# Mutating a nanobody against a bacterial Ig-like domain

The target is a bacterial Ig-like domain-containing protein from Micromonosporaceae.

Target sequence, possibly a single domain of the protein: MEKGSLWSDGSIEVAGTDVSESTVTLKAEADLTALDLTIRVVMTPGLGDQGATHDVTGGAITATVERRSGALLYHFVLREGTTLPAGTYRFTARYGHDGAGRDATDDTYEAFATDADRRRPHVYGNFDVTD

Starting nanobody, numbered sequentially along the chain: QVQLQESGGGLVQPGGSLRLSCAASGRIYGILSMSWFRQAPGKEREFVATANAYTGFTFYADSVQGRFTVSRDNAKNTVYLQMNSLKPEDTAVYYCAIVALNPGGKVQEYWGQGTQVTVSS

The two are predicted to dock like this:
């Protein structure tokens, strides 16, 4: 998805027989002064969190995971007072599930940002499974 | 098939308050966020506030931070915008928008018709 200064993509990579990774790739064309990204992994049989990761350096992202409202919520927030330089960044939710072929149809991501020009890009989508 | 209905707009003096409501109806499978935007004559539509349905986080434009509060009633699929300390520059048509799953599981954006807010002496 592309909205103003922000482009986004959601993909799922099967990391093992019963482990998957959902990654949101964000490309920012301008520096970001705020970012709030949620990856929502809907409860399916055997679903369990195995961690949240990202490639942002300097401890600028607070990542939390919570089970709420029938989903695992992976929440990535740019720390107040921090600037994320223009660039491409990846945010990953890792989770276990029962067996291959977990139904990811209802999994979503949504991100709100503020850029250095005070624009407020808003991107959202579903996830596509990659080979 | 999804309908958004805003209400609560009107004329108010500077420094006054208004509370906007937006009710979502129809085949709504799952709401991700509910947001407010506004558009003044001759200007582009701008973001005002949002409430994330799952995390409960709220997010505001700098121009309204500290004066406006967004909240929601999950049971009624309704979002509210409490607007305090209103200024003439807040004059605009206010639109409600939701990001939600359709019955096919696809994320989609829906918009209301708007409600006029006028801040004038």
């Amino acid at each position: 998805m592309e909205k103003g200064s922000l482009w986004s993509d959601g993909s799922i990579e099967v990391a093992g027989t019963d482990v998957s990774e959902s990654t949101v790739t964000l490309k920012a064309e301008a520096d970001l002064t705020a970012l709030d990204l949620t990856i929502r992994v809907v409860m399916t049989p055997g679903l369990g969190d195995q961690g949240a990761t990202h490639d942002v350096t300097g401890g600028a992202i607070t990542a939390t995971v919570e089970r709420r409202s029938g989903a695992l919520l992976y929440h990535f927030v740019l720390r107040e007072g921090t600037t994320l330089p223009a660039g491409t960044y990846r945010f990953t939710a890792r989770y276990g599930h029962d067996g291959a072929g977990r139904d990811a149809t209802d999994d979503t991501y949504e991100a709100f940002a503020t850029d250095a020009d005070r624009r407020r890009p808003h991107v959202y989508g579903n996830f596509d499974v990659t080979d | 098939q999804v309908q958004l209905q805003e209400s609560g707009g009107g004329l108010v003096q500077p420094g006054g308050s208004l509370r906007l409501s937006c009710a979502a109806s129809g085949r709504i499978y799952g709401i991700l966020s509910m947001s407010w935007f506004r558009q003044a004559p001759g200007k582009e539509r701008e973001f005002v506030a949002t409430a994330n349905a799952y995390t409960g986080f709220t997010f505001y434009a700098d121009s309204v931070q500290g004066r406006f509060t967004v909240s929601r009633d999950n049971a009624k699929n309704t979002v509210y915008l409490q607007m305090n300390s209103l200024k003439p520059e807040d004059t605009a048509v206010y639109y409600c928008a939701i990001v939600a799953l359709n019955p096919g599981g696809k994320v989609q954006e829906y918009w209301g018709q708007g409600t006029q807010v006028t801040v004038s002496s």

All structures and binding outcomes here are computed predictions, and none has been measured in an experiment.

## Trial 1: L32F/T55S/V99N

In the binder, L32 (CDR1) rests on target T108 and V99 (CDR3) on target Y124. T55 (CDR2) lies against target H75, and its backbone hydrogen-bonds to target R68. What does L32F/T55S/V99N do?

Prediction: The modelled interaction gets much weaker, and the starting design remains the parent. No reliable pose emerges, so the cause is unclear, though polar asparagine may suit the target's Y124 ring less than valine.

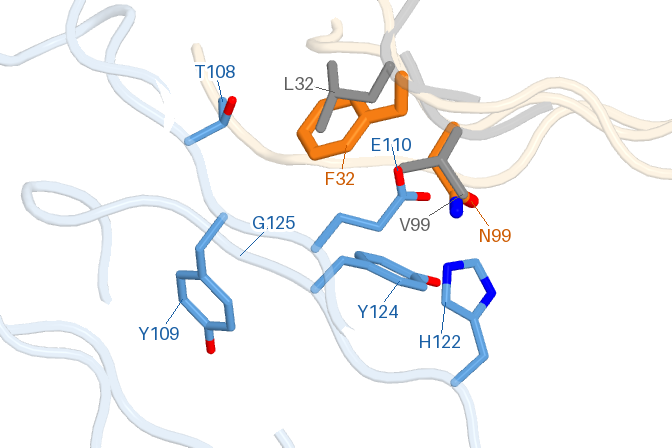
L32F and V99N near target T108 and Y124, with old side chains gray, new ones orange and target residues blue. In every panel, a dashed line is a polar contact in that particular model; the text follows the consensus of the predictions, so the two can differ.

## Trial 2: S33R/T55W/K106L

Binder S33 (CDR1) hydrogen-bonds to target E110, T55 meets target R68 and H75, and K106 (CDR3) grazes target N126. How does S33R/T55W/K106L fare?

Prediction: It is predicted to be severely damaging. The binder cannot be placed with confidence. Arginine and tryptophan are far larger than the residues they replace, so crowding is one possible cause.

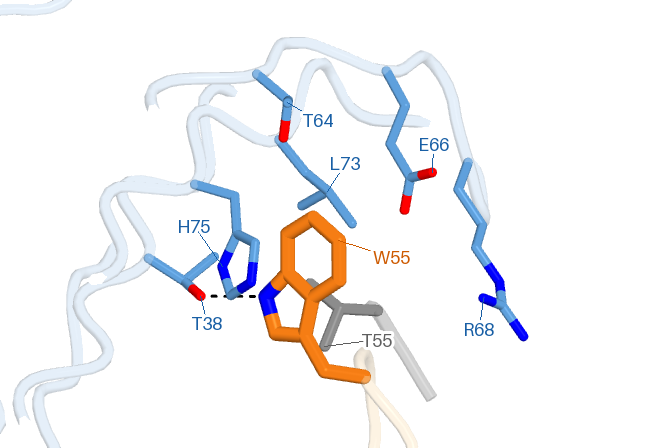
T55W with target T38, R68, L73 and H75.

## Trial 3: S33V/Y54F/V107G

Binder S33 bonds to target E110. Y54 (CDR2) lies against target R40, S69 and L73, and V107 (CDR3) against target T108, Y124 and G125. Their backbones hydrogen-bond to target R68 and N126, respectively. What follows from S33V/Y54F/V107G?

Prediction: Predicted affinity decreases sharply, leaving no dependable pose. Removing the hydroxyls at 33 and 54 or the side chain at 107 could each contribute.

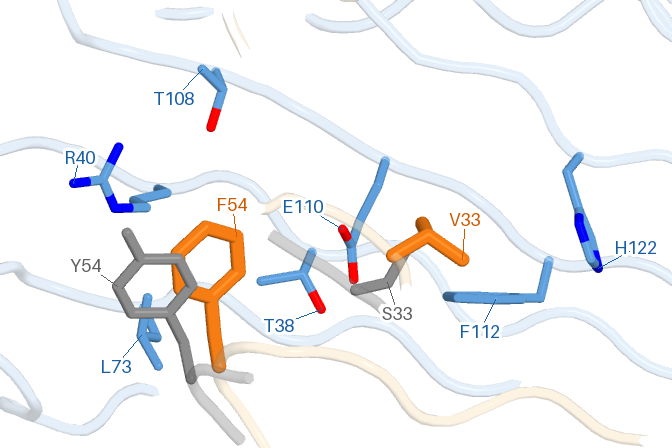
Y54F and S33V with target R40, L73, E110 and F112.

## Trial 4: Y29L/Y54P/F57L

Binder Y29 (CDR1) brushes target D106, Y54 rests on target R40, S69 and L73, and F57 (CDR2) covers target D36 and H75. How does Y29L/Y54P/F57L compare with the parent?

Prediction: It is predicted to weaken binding greatly. The new contacts are uncertain, but proline restricts the backbone and may distort CDR2.

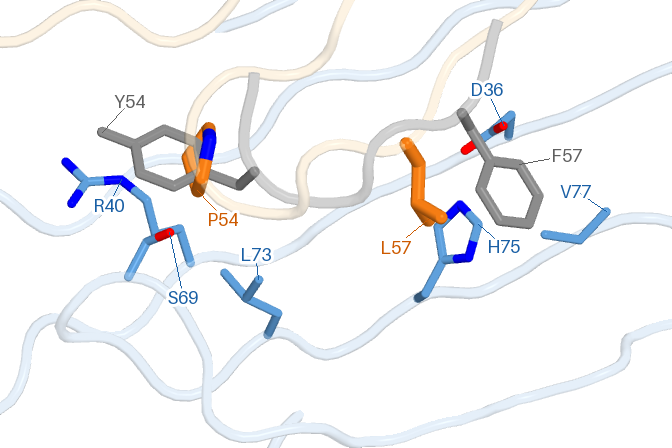
Y54P and F57L with target D36, R40, L73 and H75.

## Trial 5: F57N/F59L

In the binder's CDR2, F57 sits against target D36 and H75, and F59 against target F112. What happens when F57N/F59L replaces both rings?

Prediction: The modelled interaction gets weaker. Binder L59 still meets target F112, but N57 only skims target D36 and leaves H75. Losing that packing with nothing in return is the likely cost, although neither mutation is tried alone.

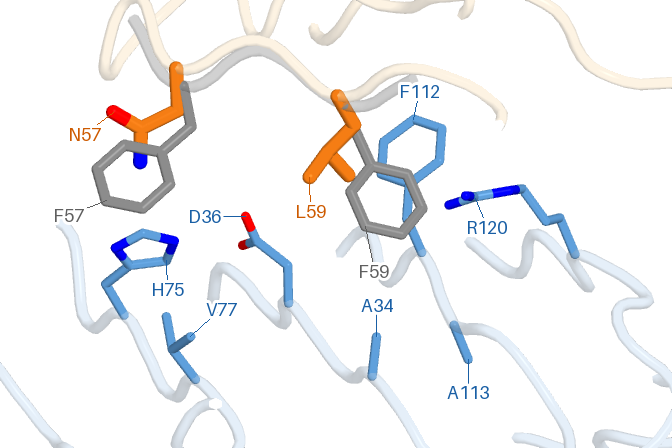
F57N and F59L with target D36, H75 and F112.

## Trial 6: S33K/F57Y/E109I

Binder E109 (CDR3) forms a salt bridge with target K3 and leans on target Y124. S33 bonds to target E110, and F57 contacts target D36 and H75. What is the effect of S33K/F57Y/E109I?

Prediction: The combination is predicted to be highly damaging, and no trustworthy complex results. Isoleucine cannot keep the salt bridge, and lysine may be too long for position 33 despite the nearby acid.

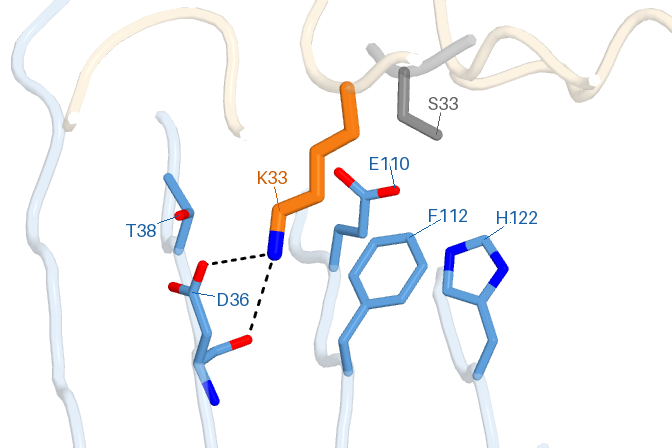
S33K with target D36, E110 and F112.

## Trial 7: S33T/T55S/G105P

The backbone of binder G105 (CDR3) hydrogen-bonds to target N126, while S33 engages target E110 and T55 meets target R68 and H75. Where does S33T/T55S/G105P lead?

Prediction: Predicted affinity decreases steeply. With the pose unresolved, contacts offer no explanation. The serine and threonine swaps keep their hydroxyls, whereas proline could disturb the backbone bond to target N126.

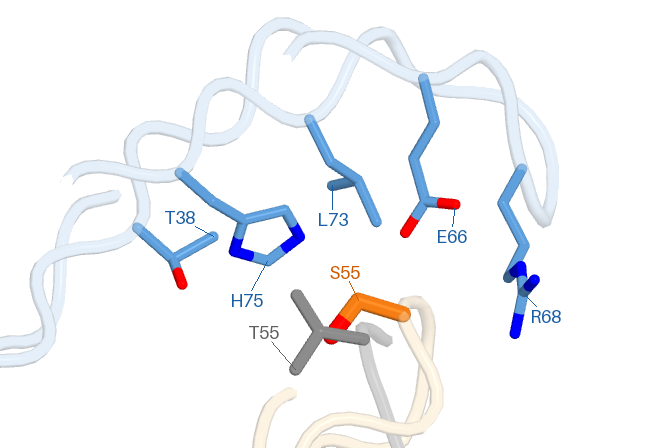
T55S with target T38, R68 and H75.

## Trial 8: S33F/T50I

Binder S33 bonds to target E110, and T50 (CDR2) rests on target F112. How do the more hydrophobic side chains of S33F/T50I perform?

Prediction: The modelled interaction gets far weaker, with no credible placement. Phenylalanine cannot supply serine's hydrogen bond, and the added bulk may not fit beside target F112.

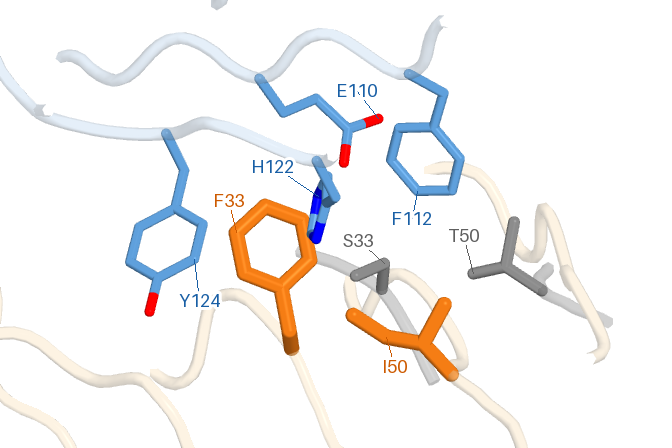
S33F and T50I with target E110, F112 and H122.

## Trial 9: F57V/G104N/V107L

Binder F57 covers target D36 and H75, G104 (CDR3) grazes target T105, and V107 nestles against target T108, Y124 and G125. What does F57V/G104N/V107L change?

Prediction: These mutations are predicted to weaken binding substantially. The pose is too uncertain to show why. Positions 57 and 107 stay hydrophobic, so shape may matter, as may glycine's flexibility at 104.

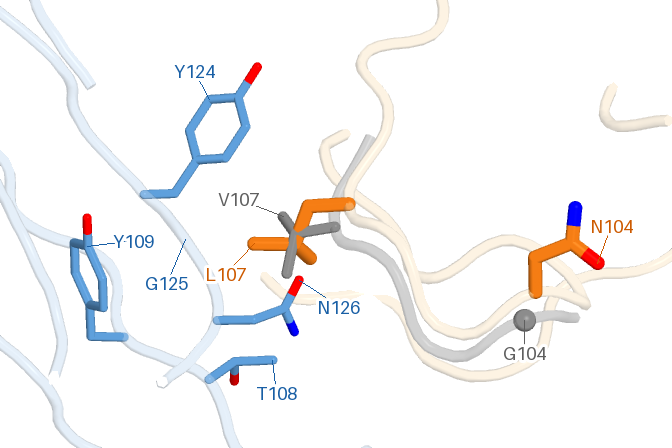
V107L and G104N with target T108, Y124, G125 and N126.

## Trial 10: L32V/T55A/F59L

Binder L32, T55 and F59 lie against target T108, H75 and F112, respectively. What happens when L32V/T55A/F59L makes each smaller?

Prediction: The set is predicted to be very damaging, so the starting design is still the parent. No reliable contacts can be read, but trimming several side chains together plausibly leaves gaps.

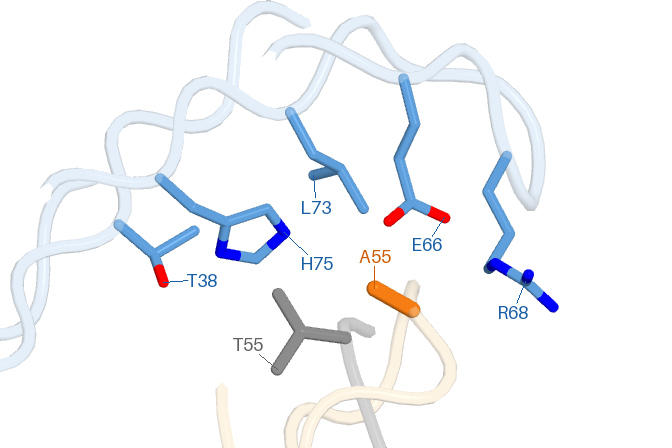
T55A with target R68, L73 and H75.

## Trial 11: G56D/G105R/Q108E

Binder G56 (CDR2) just reaches target R68, G105 bonds through its backbone to target N126, and Q108 (CDR3) has no consistent partner. How does G56D/G105R/Q108E fare?

Prediction: Predicted affinity increases greatly, and this design becomes the parent. Binder D56 forms a salt bridge with target R68. R105 keeps the backbone bond, lies against target T105 and forms salt bridges with target D103 and D106. Binder L101 also gains packing against target D106, while E108 stays unengaged.

Matching charges at separate sites probably explains the gain, apparently outweighing a new close approach between binder R72 and target R68, both positive. No single mutation can take the credit.

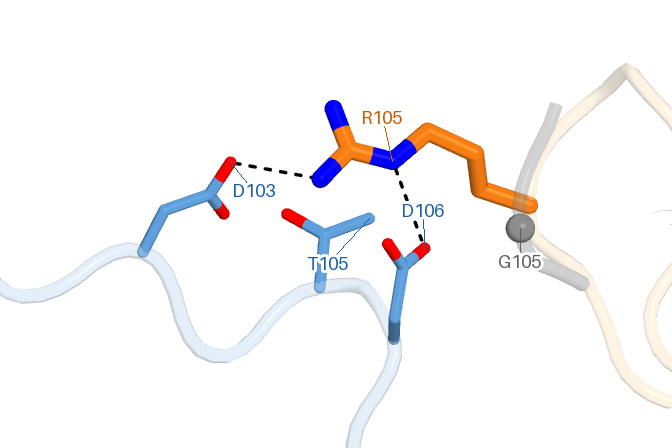
G105R with target D103, T105 and D106.

## Trial 12: T55I/F59M/R105H

In this parent, binder T55 only brushes target T38, R68 and L73. F59 rests on target F112 and R120, and R105 pairs with target D103 and D106. What does T55I/F59M/R105H do?

Prediction: It is predicted to be tolerated, with little change, and the parent is kept. Binder I55 meets target H75, and M59 retains the ring's partners. H105 loses the salt bridges but lies against target T105 and D106, hydrogen-bonds to D106 and keeps its backbone bond. The new contacts may offset the lost charge pairing.

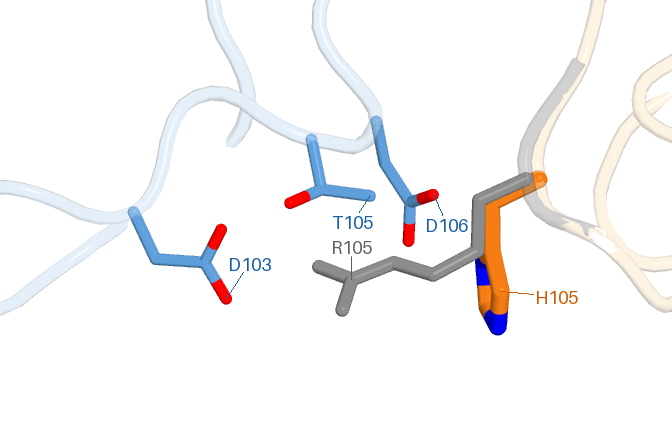
R105H with target D103, T105 and D106.

## Trial 13: S33V/N52Q/Y54F

Binder S33 bonds to target E110, N52 (CDR2) skims target T38 and E110, and Y54 contacts target R40, S69 and L73. What comes of S33V/N52Q/Y54F?

Prediction: The modelled interaction gets much weaker. Binder V33 trades its hydrogen bond for packing against target F112, and F54 loses target S69. Q52 hydrogen-bonds to target T38 and E110 and also meets F112.

Farther away, binder R105 loses its bridge to target D103, L32 leaves target E110, and V107 touches target N126 without its backbone bond. The binder may have shifted, so that local gains cost contacts elsewhere.

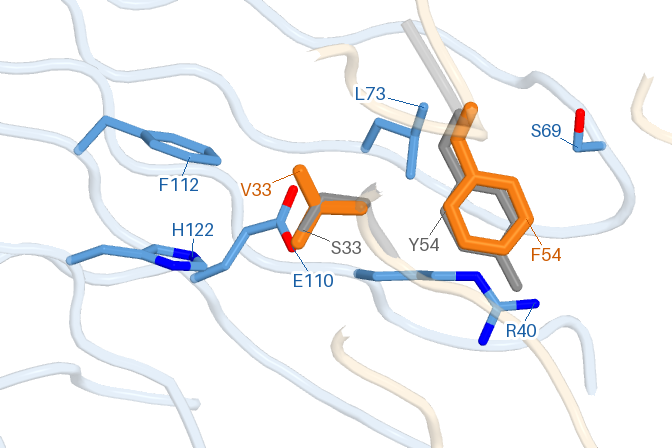
Y54F and S33V with target R40, S69, L73, E110 and F112.

## Trial 14: Y54Q/R105L

Binder Y54 lies on target R40, S69 and L73, while R105 engages target D103, T105, D106 and N126. How does Y54Q/R105L compare?

Prediction: It is predicted to weaken binding. Binder Q54 makes only glancing contacts, and L105 scarcely reaches target N126. Binder T55 gains target H75, while F57 loses target D36. Reduced packing at 54 and lost polar bonds at 105 may both contribute.

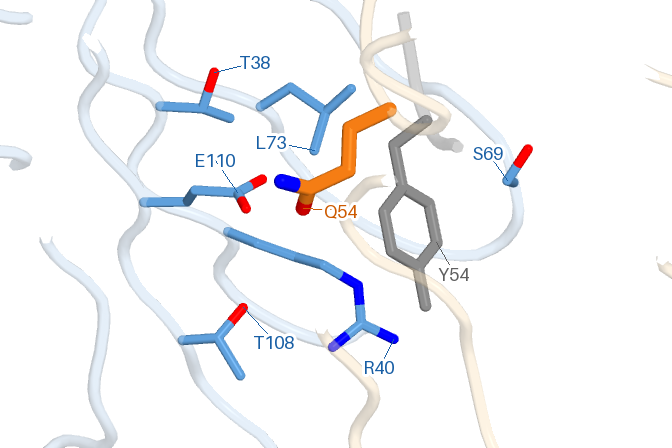
Y54Q with target R40, S69 and L73.

## Trial 15: G30V/Y54L

Binder G30 (CDR1) has no lasting contact, and Y54 rests on target R40, S69 and L73. What is the effect of G30V/Y54L?

Prediction: The pair is predicted to be advantageous and is carried forward. Binder V30 and L54 both lie against target R40, and L54 keeps target L73. Again binder T55 gains target H75 as F57 loses target D36. Arginine has a long hydrocarbon stem, and aliphatic side chains alongside it may account for the gain.

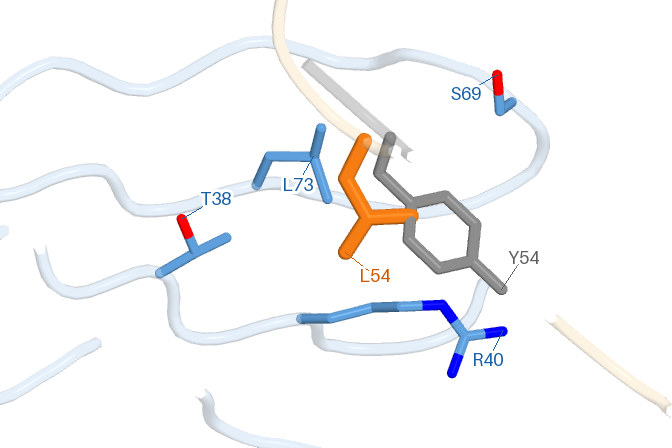
Y54L with target T38, R40, S69 and L73.

## Trial 16: Y29W/T50R

Binder Y29 grazes target D106, and T50 sits against target F112. What follows from Y29W/T50R?

Prediction: Predicted affinity is essentially unchanged, so the parent stays. Binder W29 remains peripheral. R50 keeps target F112 and adds a salt bridge with target E110, while binder N52 gains hydrogen bonds to target D36 and T38. The contacts do not explain the lack of gain, though stripping water from polar groups may cancel their benefit.

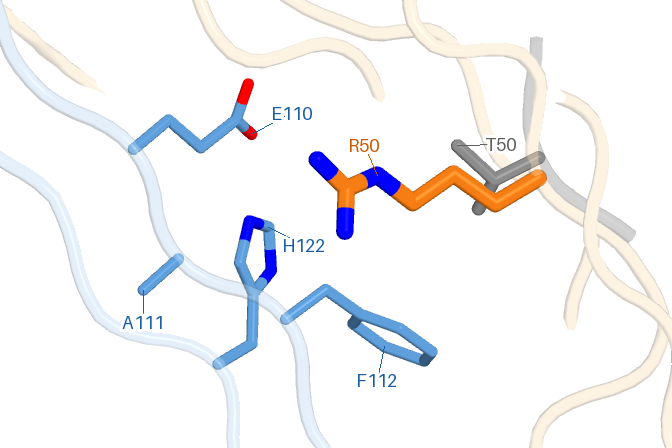
T50R with target E110, F112 and H122.

## Trial 17: V30R/L54F

Binder V30 and L54 both contact target R40, and L54 also meets target L73. How does V30R/L54F perform?

Prediction: Predicted affinity decreases. Binder F54 keeps those partners and forms a backbone hydrogen bond to target R68, but R30 puts a positive charge beside target R40. Repulsion is a plausible cause. Neighbouring contacts also rearrange, with binder T55 and F57 leaving target H75.

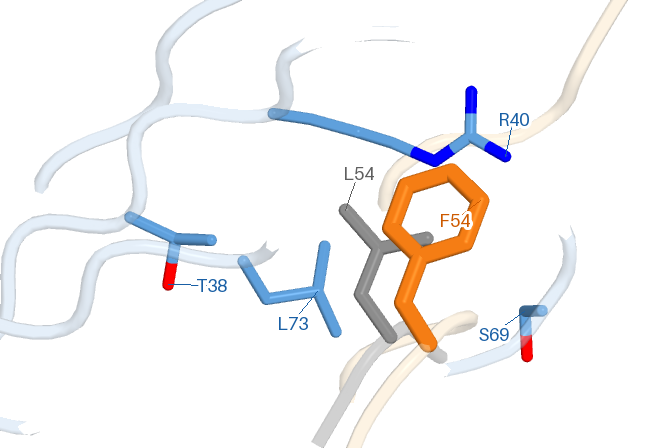
L54F with target R40, S69 and L73.

## Trial 18: N52S/F57S/P103E

Binder N52 brushes target D36 and T38, F57 rests on target H75, and P103 (CDR3) has no regular partner. What does N52S/F57S/P103E do?

Prediction: It is predicted to strengthen binding and becomes the parent. Binder S57 hydrogen-bonds to target D36, while S52 and E103 make no stable contact. Binder T55 gains target T38, and L54 loses target L73. The new hydrogen bond, which asparagine did not form in trial 5, may more than repay the lost ring, though the other mutations could help indirectly.

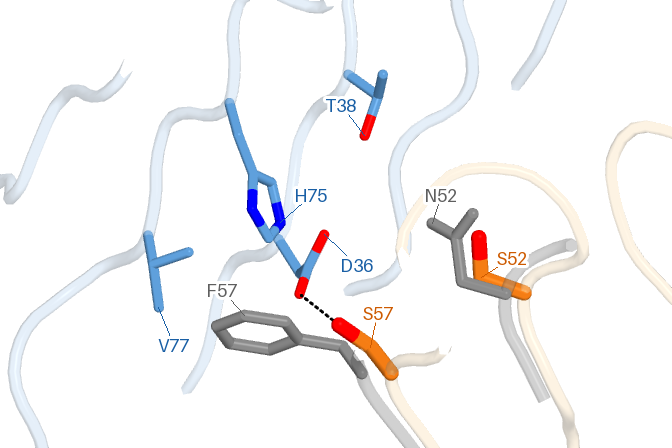
F57S and N52S with target D36, T38 and H75.

## The design with G30V/N52S/Y54L/G56D/F57S/P103E/G105R/Q108E

The best design combines trials 11, 15 and 18. Its interface is modelled with confidence, and its predicted binding is far stronger than that of the starting nanobody.

Final sequence: QVQLQESGGGLVQPGGSLRLSCAASGRIYVILSMSWFRQAPGKEREFVATASALTDSTFYADSVQGRFTVSRDNAKNTVYLQMNSLKPEDTAVYYCAIVALNEGRKVEEYWGQGTQVTVSS

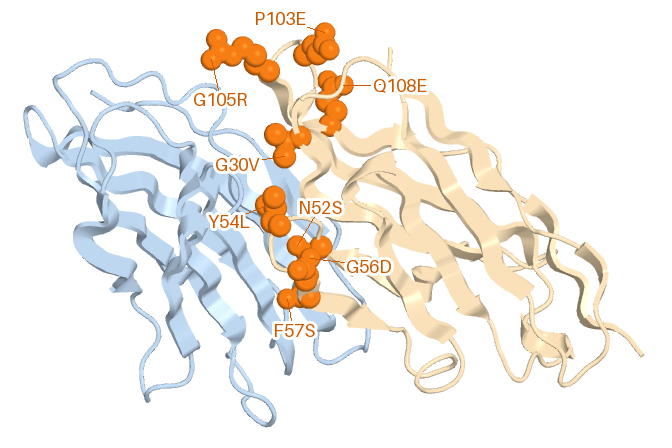
The final complex, with the target pale blue, the binder pale orange and side chains that differ from the start as orange spheres.

## What this target wants from a binder

The predictions favor complementary charges: an acid at binder 56 for target R68, glutamate at 109 for target K3, and arginine at 105 for target D103 and D106, with histidine tolerated there in one combination. They also favor aliphatic residues at binder 30 and 54 beside target R40, and serines at 33 and 57 to bond with target E110 and D36.

The favored designs keep binder L32, V99, L101 and V107 over target T108 and Y124, binder T50 and F59 on target F112, and framework F47 and Y60 at target R120. Backbone bonds from CDR3 to target N126 persist too.

The predictions argue against a positive charge at binder 30, proline at 54 or 105, and giving up packing without a replacement bond. Every variant that replaces binder S33 or V107 has much weaker predicted binding. Because mutations always come in groups, these preferences for individual positions remain inferences.